# Nanobody substitutions against a STAS/SEC14 domain-containing protein

The target is a STAS/SEC14 domain-containing protein from Archangiaceae.

Target sequence: MLPDSSITFDDSHWPLRIVRFVGTPSSRQHEHYLETITTSLRRRERYVSVTDLTRVGLPTPEQRQRQVLWLQEHEGLIREVVLGMALVITSPDMRLSVSTVMHFKPLPVPYFVTAQEREAMGWAGARLEEQGLGLCPHEPKAGSGPRVASTSPR

Starting nanobody, numbered sequentially along the chain: QVQLVESGGGLVQAGGSLRLSCAASGFEFDDQLFAWYRQAPGKEREWVAAISSKGPKPRYADSVKGRFTISRDNAKNTVYLQMNSLKPEDTAVYYCNVVAGIFFWLFIFYWGQGTQVTVSA

Here is the predicted structure of the unmutated complex.
Amino acid sequence: MLPDSSITFDDSHWPLRIVRFVGTPSSRQHEHYLETITTSLRRRERYVSVTDLTRVGLPTPEQRQRQVLWLQEHEGLIREVVLGMALVITSPDMRLSVSTVMHFKPLPVPYFVTAQEREAMGWAGARLEEQGLGLCPHEPKAGSGPRVASTSPR
Amino acid sequence: QVQLVESGGGLVQAGGSLRLSCAASGFEFDDQLFAWYRQAPGKEREWVAAISSKGPKPRYADSVKGRFTISRDNAKNTVYLQMNSLKPEDTAVYYCNVVAGIFFWLFIFYWGQGTQVTVSA
């Protein structure tokens, strides 16, 4: 059986959250994703996310509208709780298209875009250290990467 | 089928002007974001200017502020880049990018094939 779409969370290294997208999420998967994040926001559990978009599919118009409304509702909590977002994107065209979006609708939090998960992990770790939540060197994590990569797009 | 066609590139002397066009066809979105990027030989593609079909004023990279103007004609689905006071360092292939949507995983994007701009000293 071929893999279906998915959105998965790996919180095993909290306050580092890893989210992985494969394909275009179903409406149910998209709602579960939003509910999972909303729960963390309402508990004010501060974190940095690494989001793997290397295999993400195209969103539906309904998903875009739902996401916009959700962000408008939660922008204040996002600014308070989400300390940063690292995006892993291998397509150069997609990475630059993210930069185009950010010139007009920047994320309410610091962000970093890279083709390499290791760089995203390094950036996220540095972000946590800046906030006094640094990763313990002896704790398991998804891998070792460079400490700090390039900062936000210009 | 969605297409972006850049035009208006060419060879020009330093201090001169060029106007680039990016004609988009095959889609209609109410809230489109347009950008020009450029790639000089041996360098990474870099952002130059961006404009929304609605809302905020255009944005520019520091290196082109005051010299370049981005504009749009929504009826023609076309974006322009007026480049004045051109310098040899503006030499690059210029690419048009169109994004429909507002978030990196929840948007549709397109890129043109590029148009060459060469500025001689």

None of these binders has been made or assayed, and all structures and binding effects are computed predictions.

## 1. Trp105 to Val

Trp105, in the binder's CDR3, packs against target Phe21, Pro25, His30, Leu53 and Val56. Replacing it with Val is predicted to weaken binding, and the starting design remains the parent sequence. The variant cannot be placed reliably on the target. Valine is probably too small to fill this largely hydrophobic site.

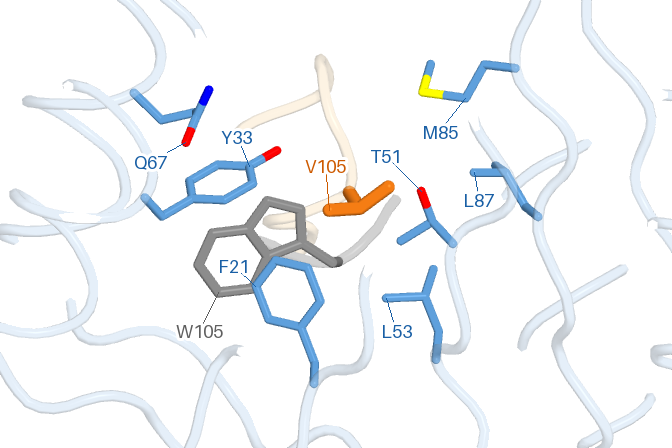
Trp105 to Val near target Phe21, Tyr33 and Leu53, with the old side chain gray, the new one orange and target residues blue. Here and below, any dashes link polar atoms that lie close in one sampled model; the text goes by what most predictions agree on, which may be fewer bonds.

## 2. Ile102 to Leu

Ile102 of CDR3 only grazes target Val101 and Lys105. With Leu in its place, predicted binding is essentially unchanged, and the substitution is not kept. Leucine rests on target Val101 and Leu107, but exchanging such similar side chains apparently matters little.

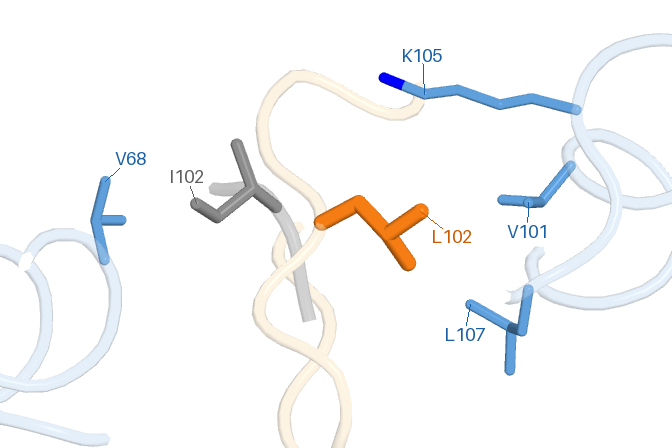
Ile102 to Leu beside target Val101, Lys105 and Leu107.

## 3. Pro56 to Thr

In CDR2, Pro56 lies against target Phe104. Substituting Thr has no appreciable effect on predicted binding, so the parent sequence stands. Threonine makes no lasting contact with the target, which suggests that the proline's packing contributes little.

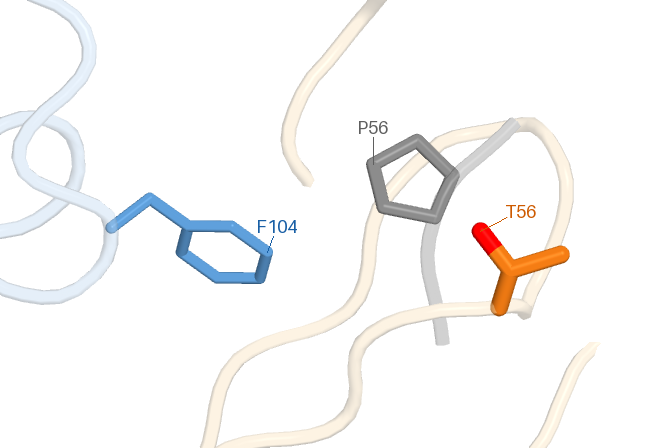
Pro56 to Thr beside target Phe104.

## 4. Phe104 to Asp

The binder's own Phe104, in CDR3, contacts the target strand residues Met85 and Leu87. Changing it to Asp is predicted to weaken binding greatly, and the design is discarded. No dependable pose emerges. The likely cost is twofold: aromatic packing is lost, and a carboxylate would have to shed its water among nonpolar groups.

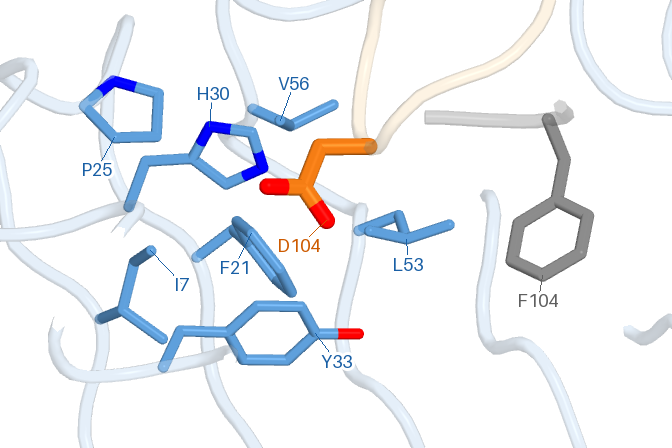
Phe104 to Asp, with the variant laid onto the earlier pose near target Phe21, His30, Tyr33 and Leu53.

## 5. Leu33 to Phe

Leu33 of CDR1 sits on target Val101 and Phe104. The substitution to Phe is predicted to strengthen binding, and this design becomes the parent sequence. The ring keeps those contacts and also reaches target Lys105, probably covering the end of the target helix more fully.

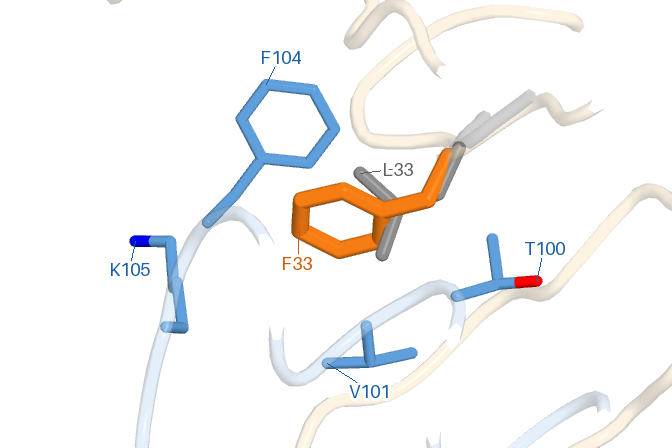
Leu33 to Phe among target Val101, Phe104 and Lys105.

## 6. Phe29 to Asp

Phe29, also in CDR1, has no persistent contact with the target. Introducing Asp is predicted to strengthen binding and is carried forward. Asp29 forms a salt bridge with target Arg64, a plausible source of the gain. Other contacts shift too: binder Asn97 packs against target Ser97, while binder Trp105 leaves target Pro25, His30 and Val56 to pack against and hydrogen-bond with target Tyr33.

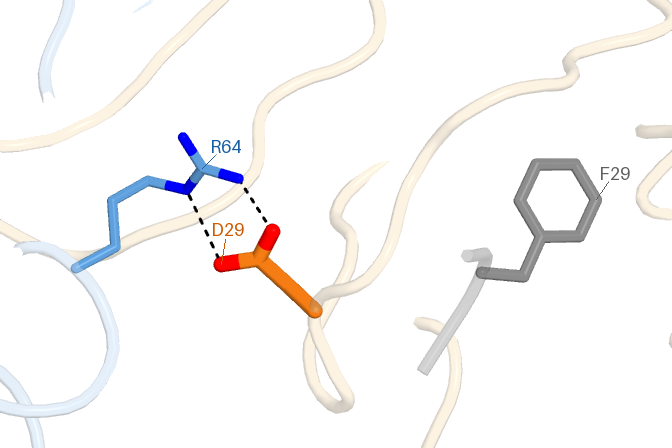
Phe29 to Asp beside target Arg64, with the old binder laid onto the new pose.

## 7. Phe103 to Gly and Phe109 to Arg

Within CDR3, Phe103 touches target Leu71 and Leu107, and Phe109 covers target Asp93, Met94 and Ser97. Changing them to Gly and Arg, respectively, is predicted to weaken binding severely, so neither is kept. The complex has no well-defined pose. Lost hydrophobic packing and a more flexible loop may both contribute, but the substitutions' effects cannot be separated.

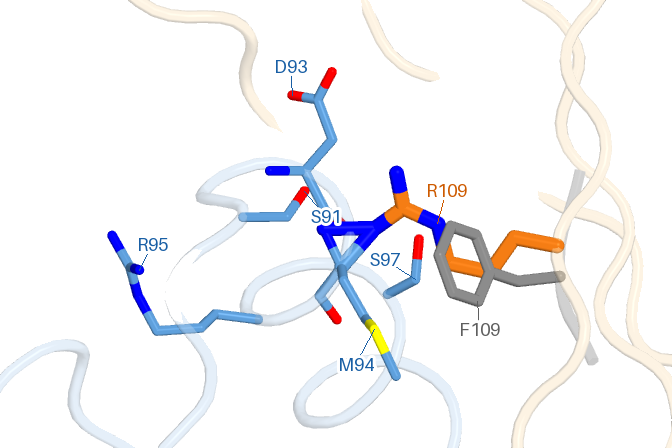
Phe109 to Arg near target Asp93, Met94, Arg95 and Ser97.

## 8. Ile102 to Leu and Trp105 to Phe

In the current parent sequence, Ile102 contacts target Val68 and Leu71, while Trp105 meets target Phe21, Tyr33, Leu53 and Met85. Leu102 and Phe105 together are predicted to strengthen binding, and both are retained. Leu102 extends its contacts to target Gln67. Phe105 packs against target Phe21, Tyr33 and Gln67, giving up the hydrogen bond to Tyr33. A smaller aromatic ring may fit better while still supplying the bulk that valine lacks. Leu102 alone is neutral in design 2, but its surroundings have since changed, so the credit remains uncertain.

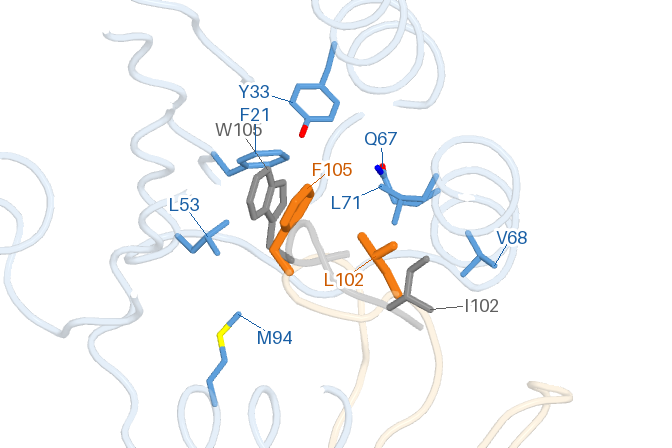
Trp105 to Phe and Ile102 to Leu among target Phe21, Tyr33, Gln67, Val68 and Leu71.

## 9. Pro56 to Met and Leu102 to Gly

Binder Pro56, on target Phe104, becomes Met, and binder Leu102, on target Gln67, Val68 and Leu71, becomes Gly. The pair is predicted to strengthen binding, giving a new parent sequence. Met56 still meets target Phe104, whereas Gly102 merely brushes target Arg64 and Val68. Binder Phe103 gains contact with target Leu71, Phe105 loses target Tyr33 and Gln67, and Asn97 no longer packs against target Ser97. Glycine might let CDR3 settle differently, but the contacts do not clearly explain the gain, and neither substitution is tested alone.

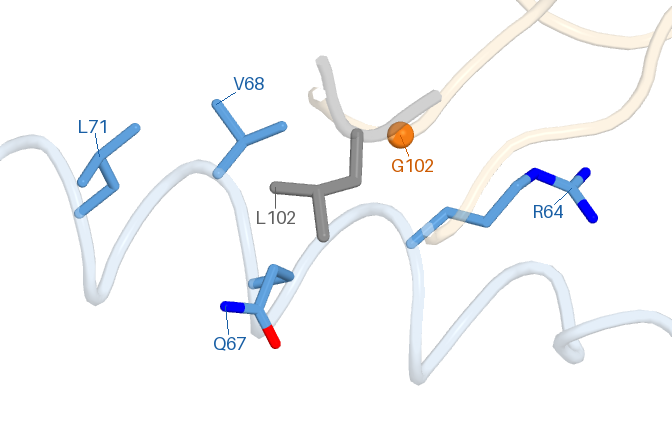
Leu102 to Gly beside target Arg64, Gln67, Val68 and Leu71.

## 10. Phe103 to Tyr and Ile108 to Asp

Phe103 now lies among target Leu71, Lys105 and Leu107, and Ile108, further along CDR3, rests against target Arg64. Substituting Tyr and Asp, respectively, leaves predicted binding about the same, and neither is adopted. Tyr103 trades target Leu107 for Val68, and binder Phe107 gains target Val101. Asp108 touches target Leu58 and forms no salt bridge with Arg64. The retained ring at 103 probably preserves most of the packing.

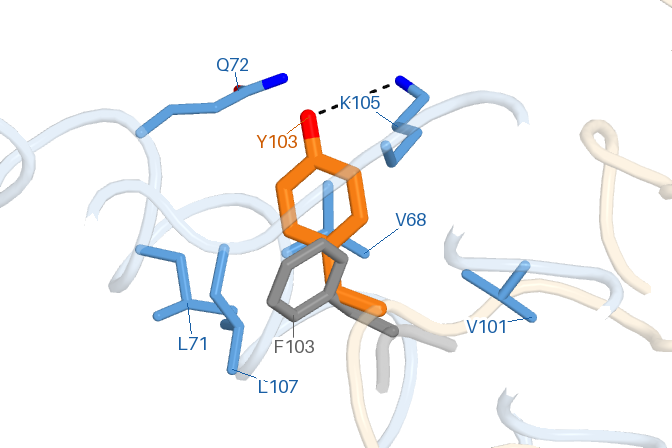
Phe103 to Tyr among target Val68, Leu71, Lys105 and Leu107.

## 11. Phe107 to Pro and Phe109 to Asp

These CDR3 rings share a target helix, Phe107 on Ser97 and Val98, and Phe109 on Asp93, Met94 and Ser97. The design with Pro107 and Asp109 is predicted to weaken binding and is set aside. Pro107 keeps its predecessor's partners and adds target Met94, while Asp109 hydrogen-bonds to target Ser97 but loses Asp93. Binder Leu106 moves from target Gln67 to Val56, and binder Phe104 gains target Leu71. These shifts suggest that proline reshapes the loop, although lost aromatic surface could also matter.

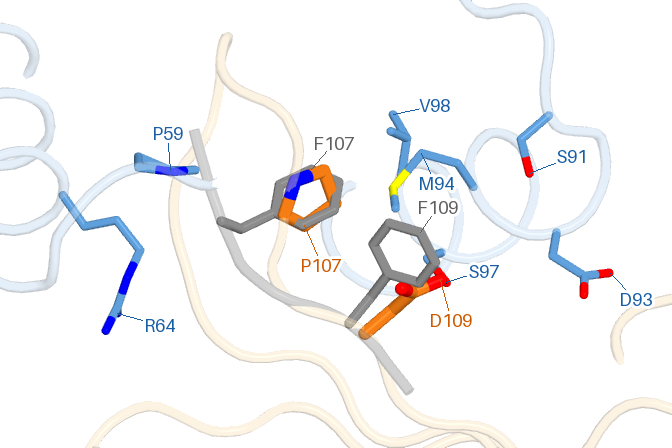
Phe107 to Pro and Phe109 to Asp near target Asp93, Met94, Ser97 and Val98.

## 12. Leu106 to Ile

Leu106 of CDR3 contacts target His30, Pro59 and Gln67. Predicted binding holds steady with Ile, and the parent sequence keeps Leu. Isoleucine exchanges target His30 for Arg64, so the site seems to accept either branching pattern.

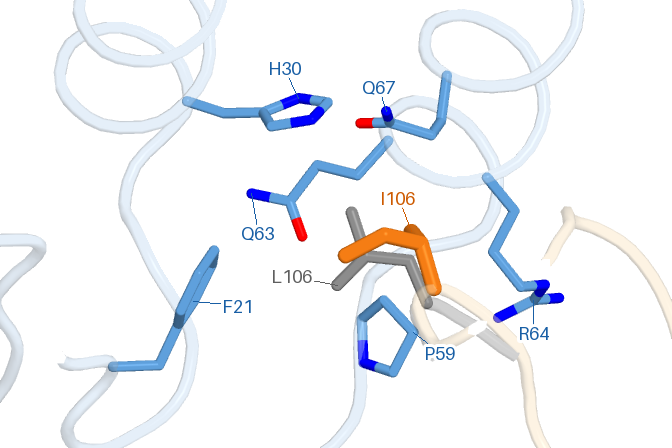
Leu106 to Ile among target His30, Pro59, Arg64 and Gln67.

## 13. Ala50 to Tyr

Ala50 of CDR2 sits against target His103 and Phe104. Enlarging it to Tyr is predicted to weaken binding, so Ala stays. Tyrosine adds contact with target Thr100, but binder Trp47 loses its packing on target His103, and binder Arg59 shifts from target Phe104 to His103. The ring probably crowds neighbours that already fit well.

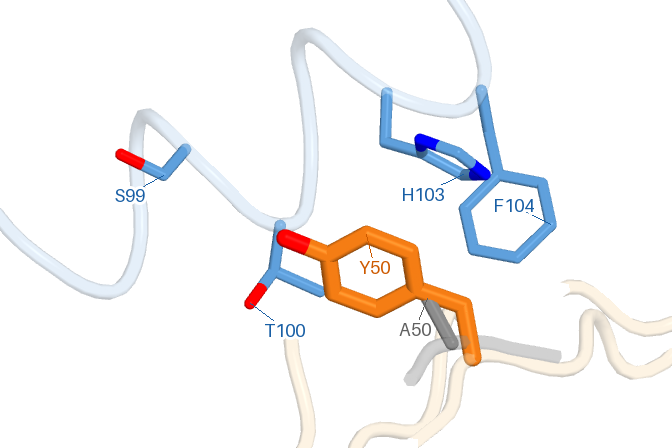
Ala50 to Tyr beside target Thr100, His103 and Phe104.

## 14. Phe103 to Leu

Binder Phe103, still among target Leu71, Lys105 and Leu107, is changed to Leu. The substitution is predicted to be roughly neutral and is not retained. Leu103 meets target Val68 and Lys105, the backbone of binder Gly101 hydrogen-bonds to target Arg64, and binder Phe107 reaches target Val101. Hydrophobic bulk appears sufficient here, even without a ring.

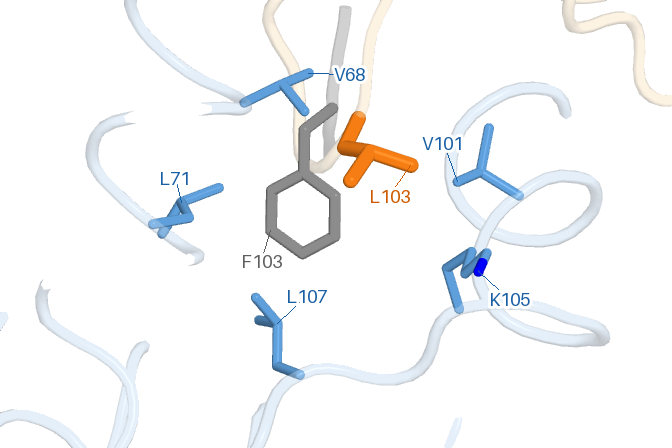
Phe103 to Leu among target Val68, Leu71, Lys105 and Leu107.

## 15. Lys57 to Arg and Phe109 to Asp

Lys57 of CDR2, which scarcely reaches target Phe104, becomes Arg, and binder Phe109, on target Asp93, Met94 and Ser97, becomes Asp. Predicted binding is little altered, and the parent sequence is kept. Arg57 remains peripheral. Asp109 hydrogen-bonds to target Ser97, while binder Phe107 picks up target Met94, perhaps compensating for the missing ring. This tolerance points to Pro107, alone or combined with Asp109, as the likelier liability in design 11.

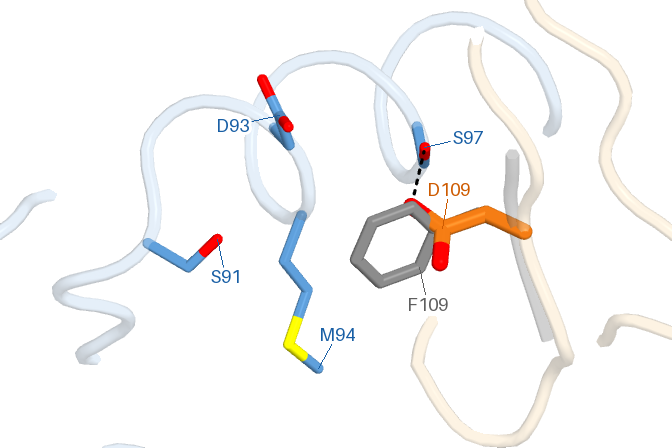
Phe109 to Asp near target Asp93, Met94 and Ser97.

## The final design and the target's preferences

Design 9 is the best overall and is predicted to bind far more strongly than the starting nanobody, with a confidently modelled interface. It carries Phe29 to Asp, Leu33 to Phe, Pro56 to Met, Ile102 to Gly and Trp105 to Phe.

Final sequence: QVQLVESGGGLVQAGGSLRLSCAASGFEDDDQFFAWYRQAPGKEREWVAAISSKGMKPRYADSVKGRFTISRDNAKNTVYLQMNSLKPEDTAVYYCNVVAGGFFFLFIFYWGQGTQVTVSA

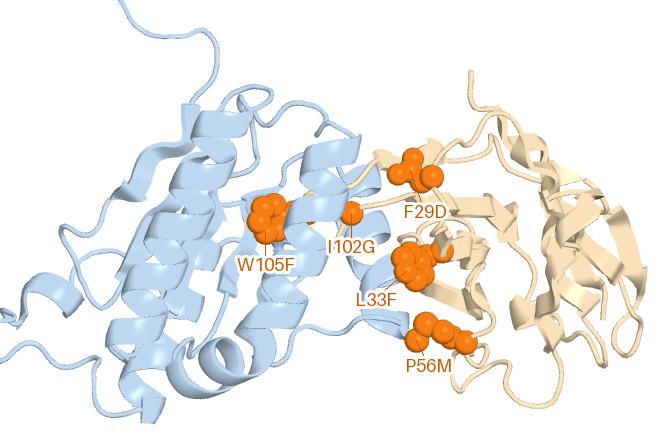
The final complex, with the target pale blue, the binder pale orange and side chains that differ from the start as orange spheres.

The predictions favor a hydrophobic CDR3 with aromatic residues at 104, facing target Met85, Leu87, Met102 and Leu107, and at 105, facing target Phe21 and Leu53. Binder positions 103 and 106 accept alternative bulky side chains, 109 tolerates Asp, and 102 needs no side chain. In CDR1, the predictions favor Phe33 over target Val101, Phe104 and Lys105, and Asp29 opposite target Arg64. Binder Asp31 also pairs with target Lys105.

The target helix from Asp93 to His103 is held by binder residues that are never varied. Arg45 forms a salt bridge to that helix, and Tyr37, Trp47, Arg59, Asn97 and Trp111 supply hydrogen bonds. Beside them, the predictions favor keeping binder position 50 small.

The changes to avoid in the binder are a bulky ring at 50, an acid at 104, a small aliphatic residue at 105, Gly103 combined with Arg109, and probably proline at 107.